Biochemist: The target is a BRCT domain-containing protein from Listeria: MAGEIICFTGKSRFIQSSMQEIAIINGAKISNNIQSSTTMLVVGEDAGSKLDKAQEKEIIIISDDEFMEMVGDNIIS

The starting nanobody, numbered sequentially along its chain, is: QVQLQESGGGLVQAGGSLRLSCAASERTSNLALVGWFRQGPGKEREFAAAIFWLNGRTYYADSVKGRFTISRDNDKNTVYLQMNSLKPDDTAVYYCAASRTFLGGTYGEEALYSYWGQGTQVTVSS

The two are predicted to dock like this:
Amino acid sequence: MAGEIICFTGKSRFIQSSMQEIAIINGAKISNNIQSSTTMLVVGEDAGSKLDKAQEKEIIIISDDEFMEMVGDNIIS
Amino acid sequence: QVQLQESGGGLVQAGGSLRLSCAASERTSNLALVGWFRQGPGKEREFAAAIFWLNGRTYYADSVKGRFTISRDNDKNTVYLQMNSLKPDDTAVYYCAASRTFLGGTYGEEALYSYWGQGTQVTVSS
């Protein structure tokens, strides 16, 4: 996750602040909005305008479930 | 815009092997999924394999599991499909495809993939 600047949006079964802490522990930074520096958007349900903006800016978009699976792989190793 | 270029197709005897390559015009680190689809004669295009770029996890259609291996080379922005134990039914045009989006169990859906190569022909003779 080093070098990633991650924005979280939408309704998630995971607590957003917990996902943010996990991202930080894995070497990422948090972006509260889609900015020129944002590298990844993690989406839950009903992501809204941030999803559209991420698509327009060609930012990587993954689900909250995929994010948690990915960091679980990294943490366990 | 991502441009994808396949190579490595050709004619091979049943039981043989081929390795396909897909070169991307951008760094593949800006992509979530890169995969391969194939379309045999008179058939609809179907999913074969994909790799989730961020963690390297791989996904395969049941028809190719154990015979095909997808892999990547981050330095070359290239994805490979190693095809072993080839059968005549594997005859198809093989397309490289990519997406900046991965929302879980959608890795095999064509609609997820926004970027496509022109395809490379693989023919397996008996």
């Amino acid at each position: 996750m080093a070098g990633e600047i991650i924005c979280f949006t939408g309704k998630s079964r995971f607590i957003q602040s917990s996902m943010q802490e996990i991202a930080i522990i894995n070497g990422a930074k948090i972006s509260n909005n889609i900015q020129s520096s944002t590298t990844m958007l993690v989406v839950g349900e009903d992501a809204g305008s941030k999803l559209d903006k991420a698509q327009e800016k060609e930012i990587i978009i993954i689900s909250d479930d995929e994010f948690m699976e990915m960091v679980g792989d990294n943490i366990i190793s | 815009q991502v441009q994808l270029q396949e190579s490595g197709g050709g004619l091979v005897q049943a039981g043989g092997s081929l390795r396909l390559s897909c070169a991307a015009s951008e760094r593949t680190s800006n992509l979530a999924l890169v995969g391969w689809f194939r379309q045999g004669p008179g058939k609809e295009r179907e999913f074969a394999a994909a790799i989730f770029w961020l963690n390297g996890r791989t996904y395969y259609a049941d028809s190719v599991k154990g015979r095909f291996t997808i892999s990547r080379d981050n330095d070359k922005n290239t994805v490979y499909l190693q095809m072993n134990s080839l059968k005549p039914d594997d005859t198809a045009v093989y397309y490289c495809a990519a997406s900046r989006t991965f929302l879980g169990g959608t890795y095999g859906e064509e609609a997820l993939y926004s970027y496509w190569g022109q395809g490379t022909q693989v023919t397996v003779s008996s």

Where does it sit?

Structural biologist: On target strand residues I61, I62 and S63 and the neighbouring loop and helix. In the binder's CDR3, R100 forms a salt bridge with target E58, R100 and F102 make backbone hydrogen bonds to the strand, and T101 and L103 rest against it. In CDR2, F52 meets target I62, L54 meets M70, and R57 pairs with E69 and D73. All structures and outcomes here are predictions, untested by experiment.

Biochemist: Does E26->I + Y59->F + T101->F weaken or strengthen the grip?

Structural biologist: It is predicted to weaken it. Binder T101 lies against target I61, whereas Y59 only grazes E66 and E26 has no steady contact. Phenylalanine may be too bulky at 101, but the variant has no reliable pose to check. The starting design remains the parent, our best so far.

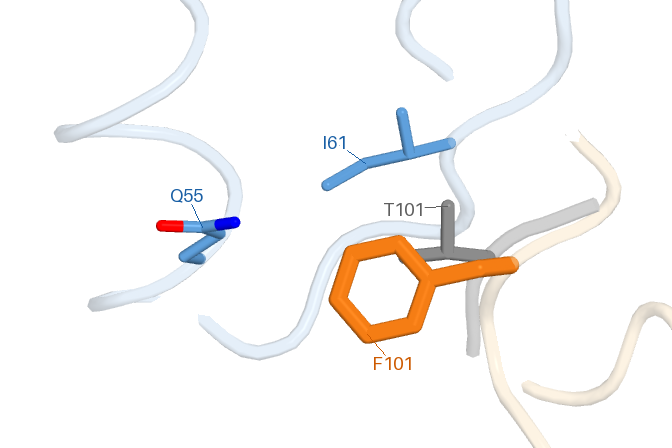
T101->F beside target Q55 and I61, with the old side chain gray, the new one orange and target residues blue. In every panel, a dashed line is a polar contact in that particular model; the text follows the consensus of the predictions, so the two can differ.

Biochemist: Should S29->D + F102->S go into affinity maturation?

Structural biologist: No, predicted binding falls sharply, with no dependable pose. Binder S29 only brushes target I60, but F102 lies against E66. Serine could keep the backbone bonds to I61 and S63, so losing the ring is a plausible cause.

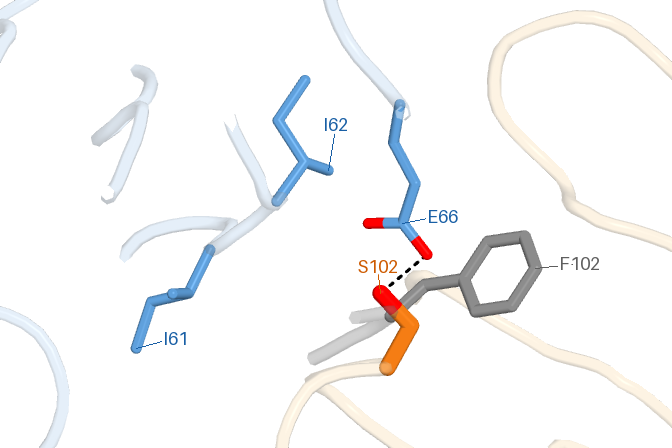
F102->S with target I61, I62 and E66.

Biochemist: Is the W53->Y variant a stronger binder?

Structural biologist: No, it is predicted to be weaker. Binder W53 has no steady target contact and the variant's placement is uncertain, so the contacts don't explain this.

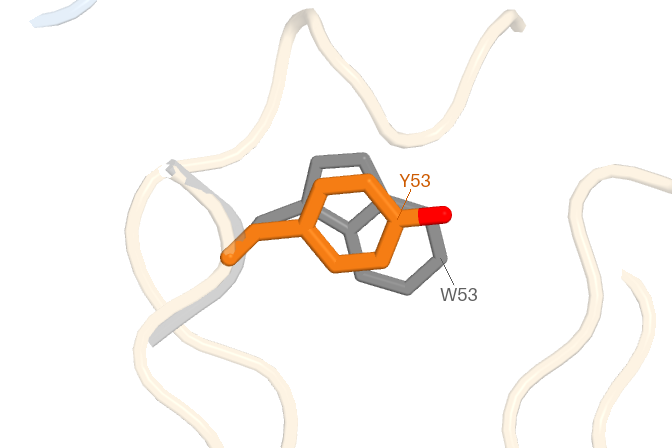
W53->Y, with no target residue close enough to draw.

Biochemist: Is F102->S + L103->E bad news for binding?

Structural biologist: Yes, modelled binding suffers badly, and no clear pose emerges. The binder loses both the ring against target E66 and the leucine against I62 and S63. Glutamate probably also sits poorly near this acidic helix.

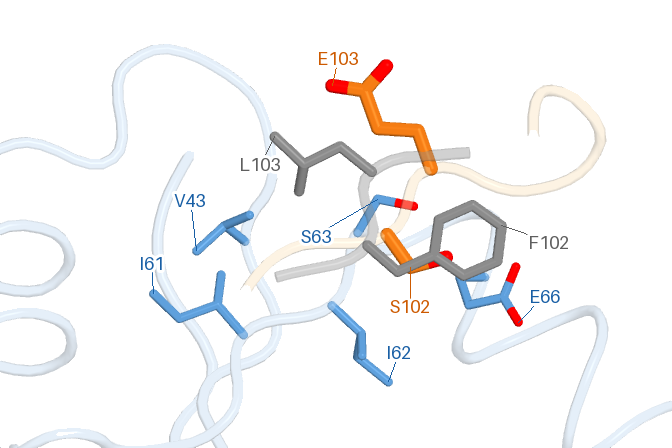
F102->S + L103->E with target V43, I61, I62, S63 and E66.

Biochemist: With L31->F, how would the binder fare against the parent?

Structural biologist: Likely on par. Either side chain only skims target I60. Binder N55 gains contact with M70, to no evident benefit, so the parent stays.

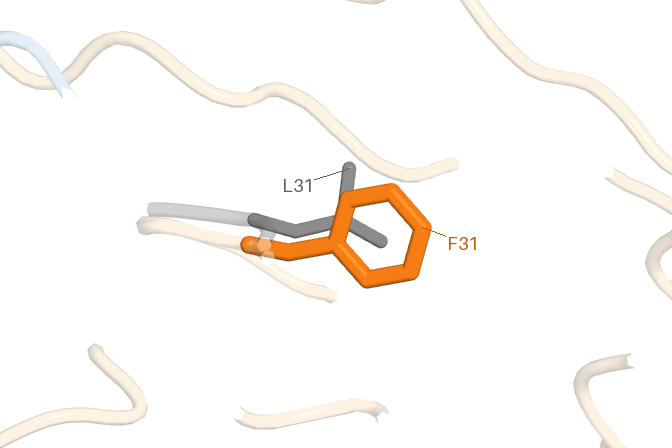
L31->F, with no target residue within drawing range.

Biochemist: Is L54->H + G104->Y a gain-of-affinity pair?

Structural biologist: No, predicted affinity drops. Binder L54 rests on target M70, and G104 lies just by S63 and E66. Either new ring might crowd the interface, but without a trustworthy pose I can't say which.

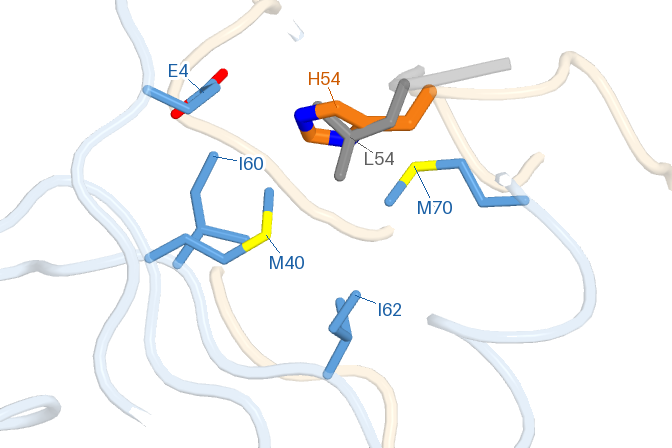
L54->H with target E4, M40, I60, I62 and M70.

Biochemist: Does R57->G + F102->L loosen or tighten the grip?

Structural biologist: It loosens it greatly in the prediction, leaving no settled pose. Glycine cannot make the binder's salt bridges to target E69 and D73, and leucine lacks the flat face that F102 offers E66. Both could matter.

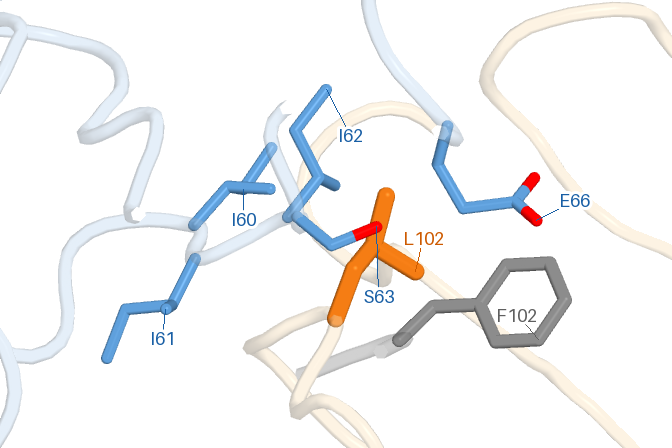
F102->L, laid onto the earlier design's pose, with target I60, I61, I62, S63 and E66.

Biochemist: Does N30->R + L31->F + W53->Y belong in a maturation round?

Structural biologist: Yes, it boosts predicted binding and becomes the parent. Binder N30 only grazed target I60, while R30 lies against it and forms a salt bridge with E4. R100 adds a hydrogen bond to E58's backbone. Alone, F31 was neutral and Y53 unfavorable, and neither gains contact here, so I suspect the arginine, though no trial isolates it.

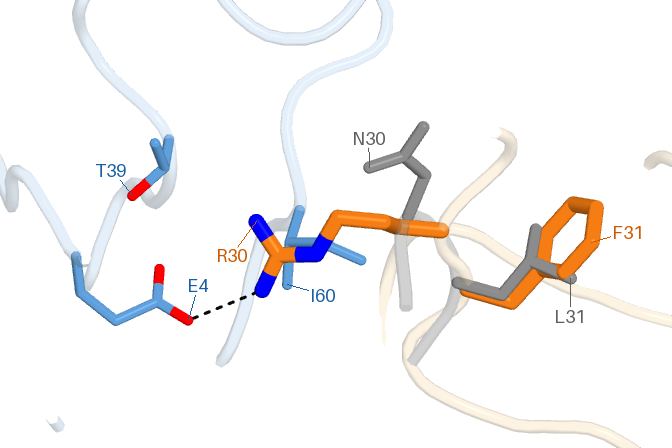
N30->R + L31->F with target E4, T39 and I60.

Biochemist: Does S29->D + G104->N make a stronger binder?

Structural biologist: Yes, it is predicted to be stronger, and is our new parent. Binder G104 hardly reached target E66, whereas asparagine's amide hydrogen-bonds to S63 and D65. D29 gains only a glancing contact with I60. The new bonds may help, but the two effects aren't separated.

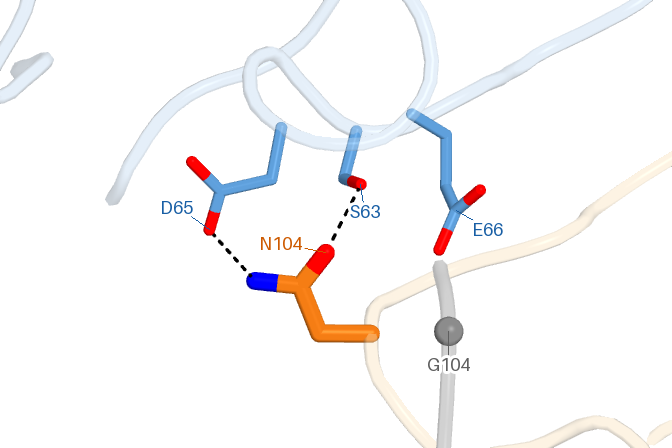
G104->N with target S63, D65 and E66.

Biochemist: Is D29->N + F102->P bad news?

Structural biologist: Yes, computed binding suffers heavily, with no credible pose. Binder D29 makes little contact, so I suspect the proline. It removes the aromatic ring and the backbone NH, probably disrupting the pairing with target I61 and S63.

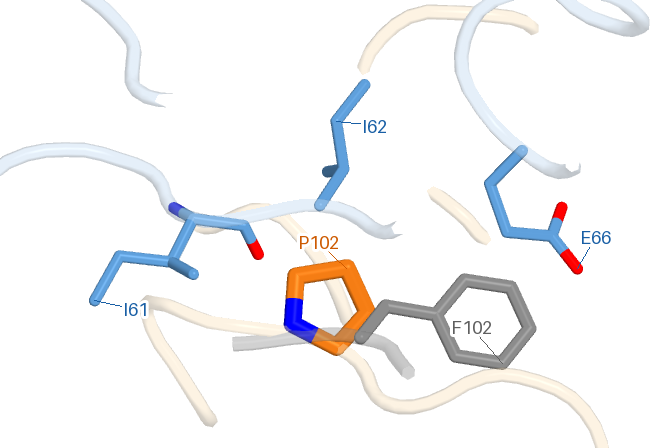
F102->P, laid onto the earlier design's pose, with target I61, I62 and E66.

Biochemist: How would a binder carrying N104->S compare with the parent?

Structural biologist: Likely about level, so N104 stays. Serine still hydrogen-bonds to target S63 but gives up D65, suggesting that the D65 contact is dispensable.

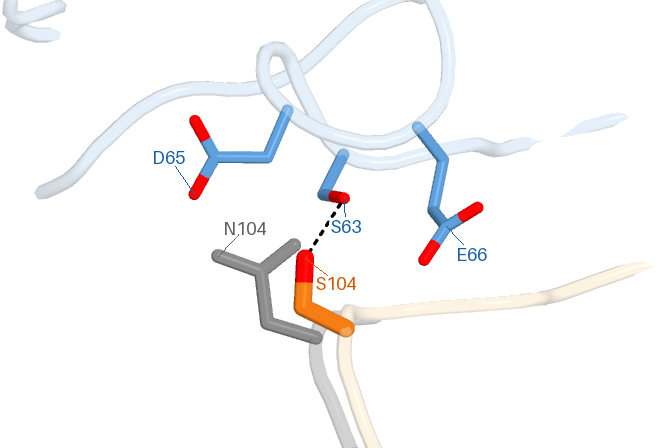
N104->S with target S63, D65 and E66.

Biochemist: Does D29->I + L103->S gain affinity?

Structural biologist: No, predicted affinity falls steeply. Binder L103 sat against target S63, while serine only skims S63 and E66, and I29 merely brushes E58. R100 trades its E58 salt bridge for bonds to the Q55 and I59 backbone, and binder N55 loses its bond to D73. The leucine may help hold CDR3 in place, though I29 could share the blame.

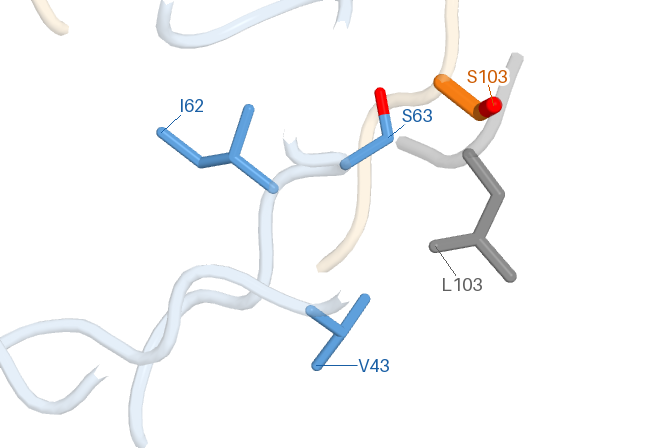
L103->S with target V43, I62 and S63.

Biochemist: Does R100->Y + N104->S weaken or strengthen the hold?

Structural biologist: It weakens the modelled hold. Tyrosine keeps the backbone bond to target I61 and still lies against E58, but loses the salt bridge and the bond to E58's backbone. Binder Y115 gains a hydrogen bond to E58, apparently too little to compensate. N104->S alone was neutral, which points to the lost arginine.

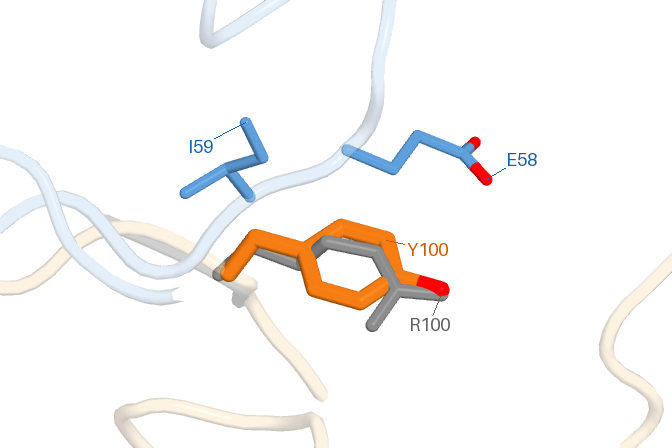
R100->Y with target E58 and I59.

Biochemist: Should L54->N go into maturation?

Structural biologist: Yes, it is predicted to improve binding, and becomes the parent. Binder L54 lay against target M40, I60 and M70, and asparagine keeps only M70. However, binder Y53 now meets M70 while N55 leaves it, and Y115 bonds to E58. A compact polar residue may let CDR2 settle better.

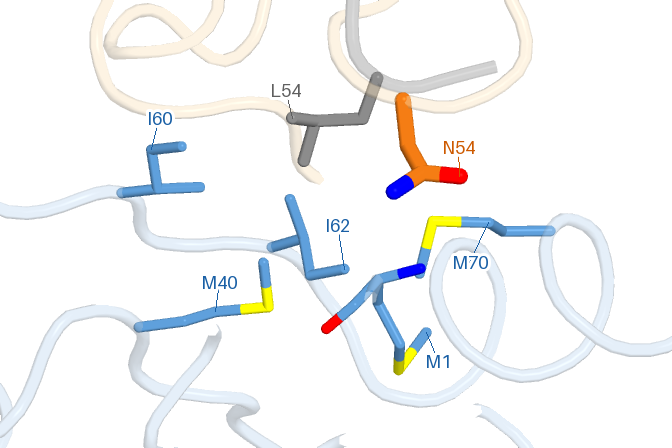
L54->N with target M1, M40, I60, I62 and M70.

Biochemist: Is the A32->D + R100->K variant stronger?

Structural biologist: No, it is predicted to be much weaker, and its pose is unresolved. Binder A32 lies just off target I60, I61 and I62, a greasy setting for aspartate. Lysine keeps R100's charge but lacks the branched group that suits multiple bonds to E58. Either could be responsible.

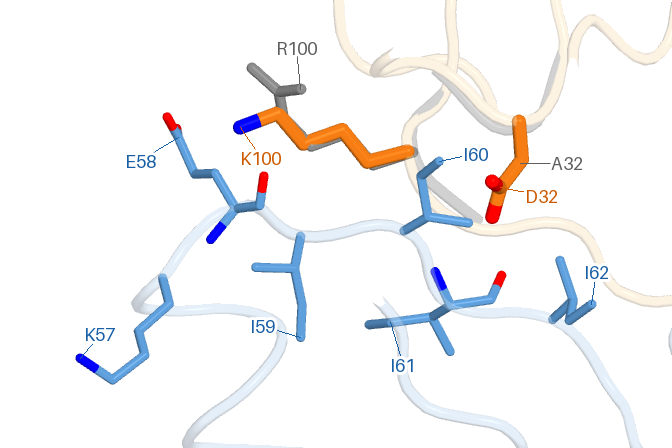
A32->D + R100->K, laid onto the earlier design's pose, with target K57, E58, I59, I60, I61 and I62.

Biochemist: Is R57->K + N104->G bad news for binding?

Structural biologist: No, good news: predicted binding rises, and both are kept. Binder K57 retains the salt bridge to target E69 but not D73, and G104 gives up the hydrogen bond to S63, only grazing E66. These losses don't explain the gain, though they suggest neither bond is essential.

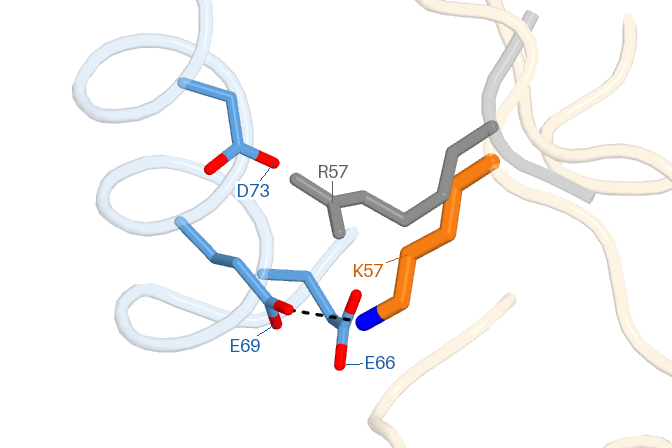
R57->K with target E66, E69 and D73.

Biochemist: Which design comes out best?

Structural biologist: That one, predicted to bind far better than the start, with a confidently modelled interface: QVQLQESGGGLVQAGGSLRLSCAASERTDRFALVGWFRQGPGKEREFAAAIFYNNGKTYYADSVKGRFTISRDNDKNTVYLQMNSLKPDDTAVYYCAASRTFLGGTYGEEALYSYWGQGTQVTVSS

It carries S29->D + N30->R + L31->F + W53->Y + L54->N + R57->K.

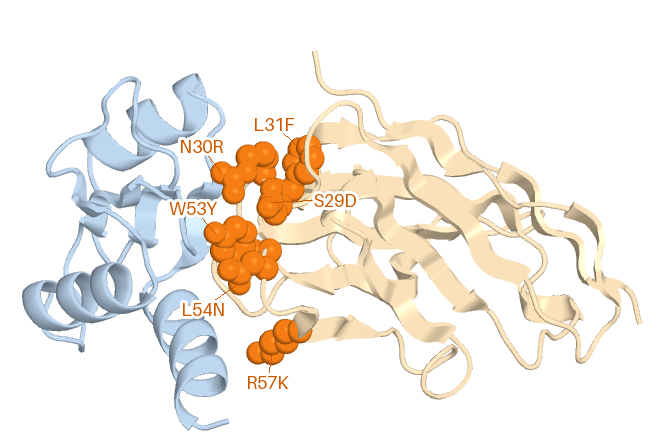
The final complex, target pale blue and binder pale orange, with side chains that differ from the start as orange spheres.

Biochemist: So what does this target want?

Structural biologist: The predictions favor a CDR3 whose backbone pairs with target I61 and S63, with arginine at 100 for E58, threonine at 101 against I61, phenylalanine at 102 against E66, and leucine at 103 on I62 and S63. Every variant altering these fares worse, though always with other substitutions present.

Around that core, they favor positive side chains facing target glutamates, with binder R30 at E4 and K57 at E69. Aromatics cover the hydrophobic patch: binder F52 lies on I62 and M70, and Y53, unhelpful alone, ends up on M40, I60 and M70 while hydrogen-bonding to E4. Asparagine beats leucine at 54, and glycine, serine or asparagine can each serve at 104.

They argue against proline in the paired backbone, shrinking 102 or 103, and removing the charge at 100, and less certainly against acids at 32 or 103 and bulky rings at 101 or 104.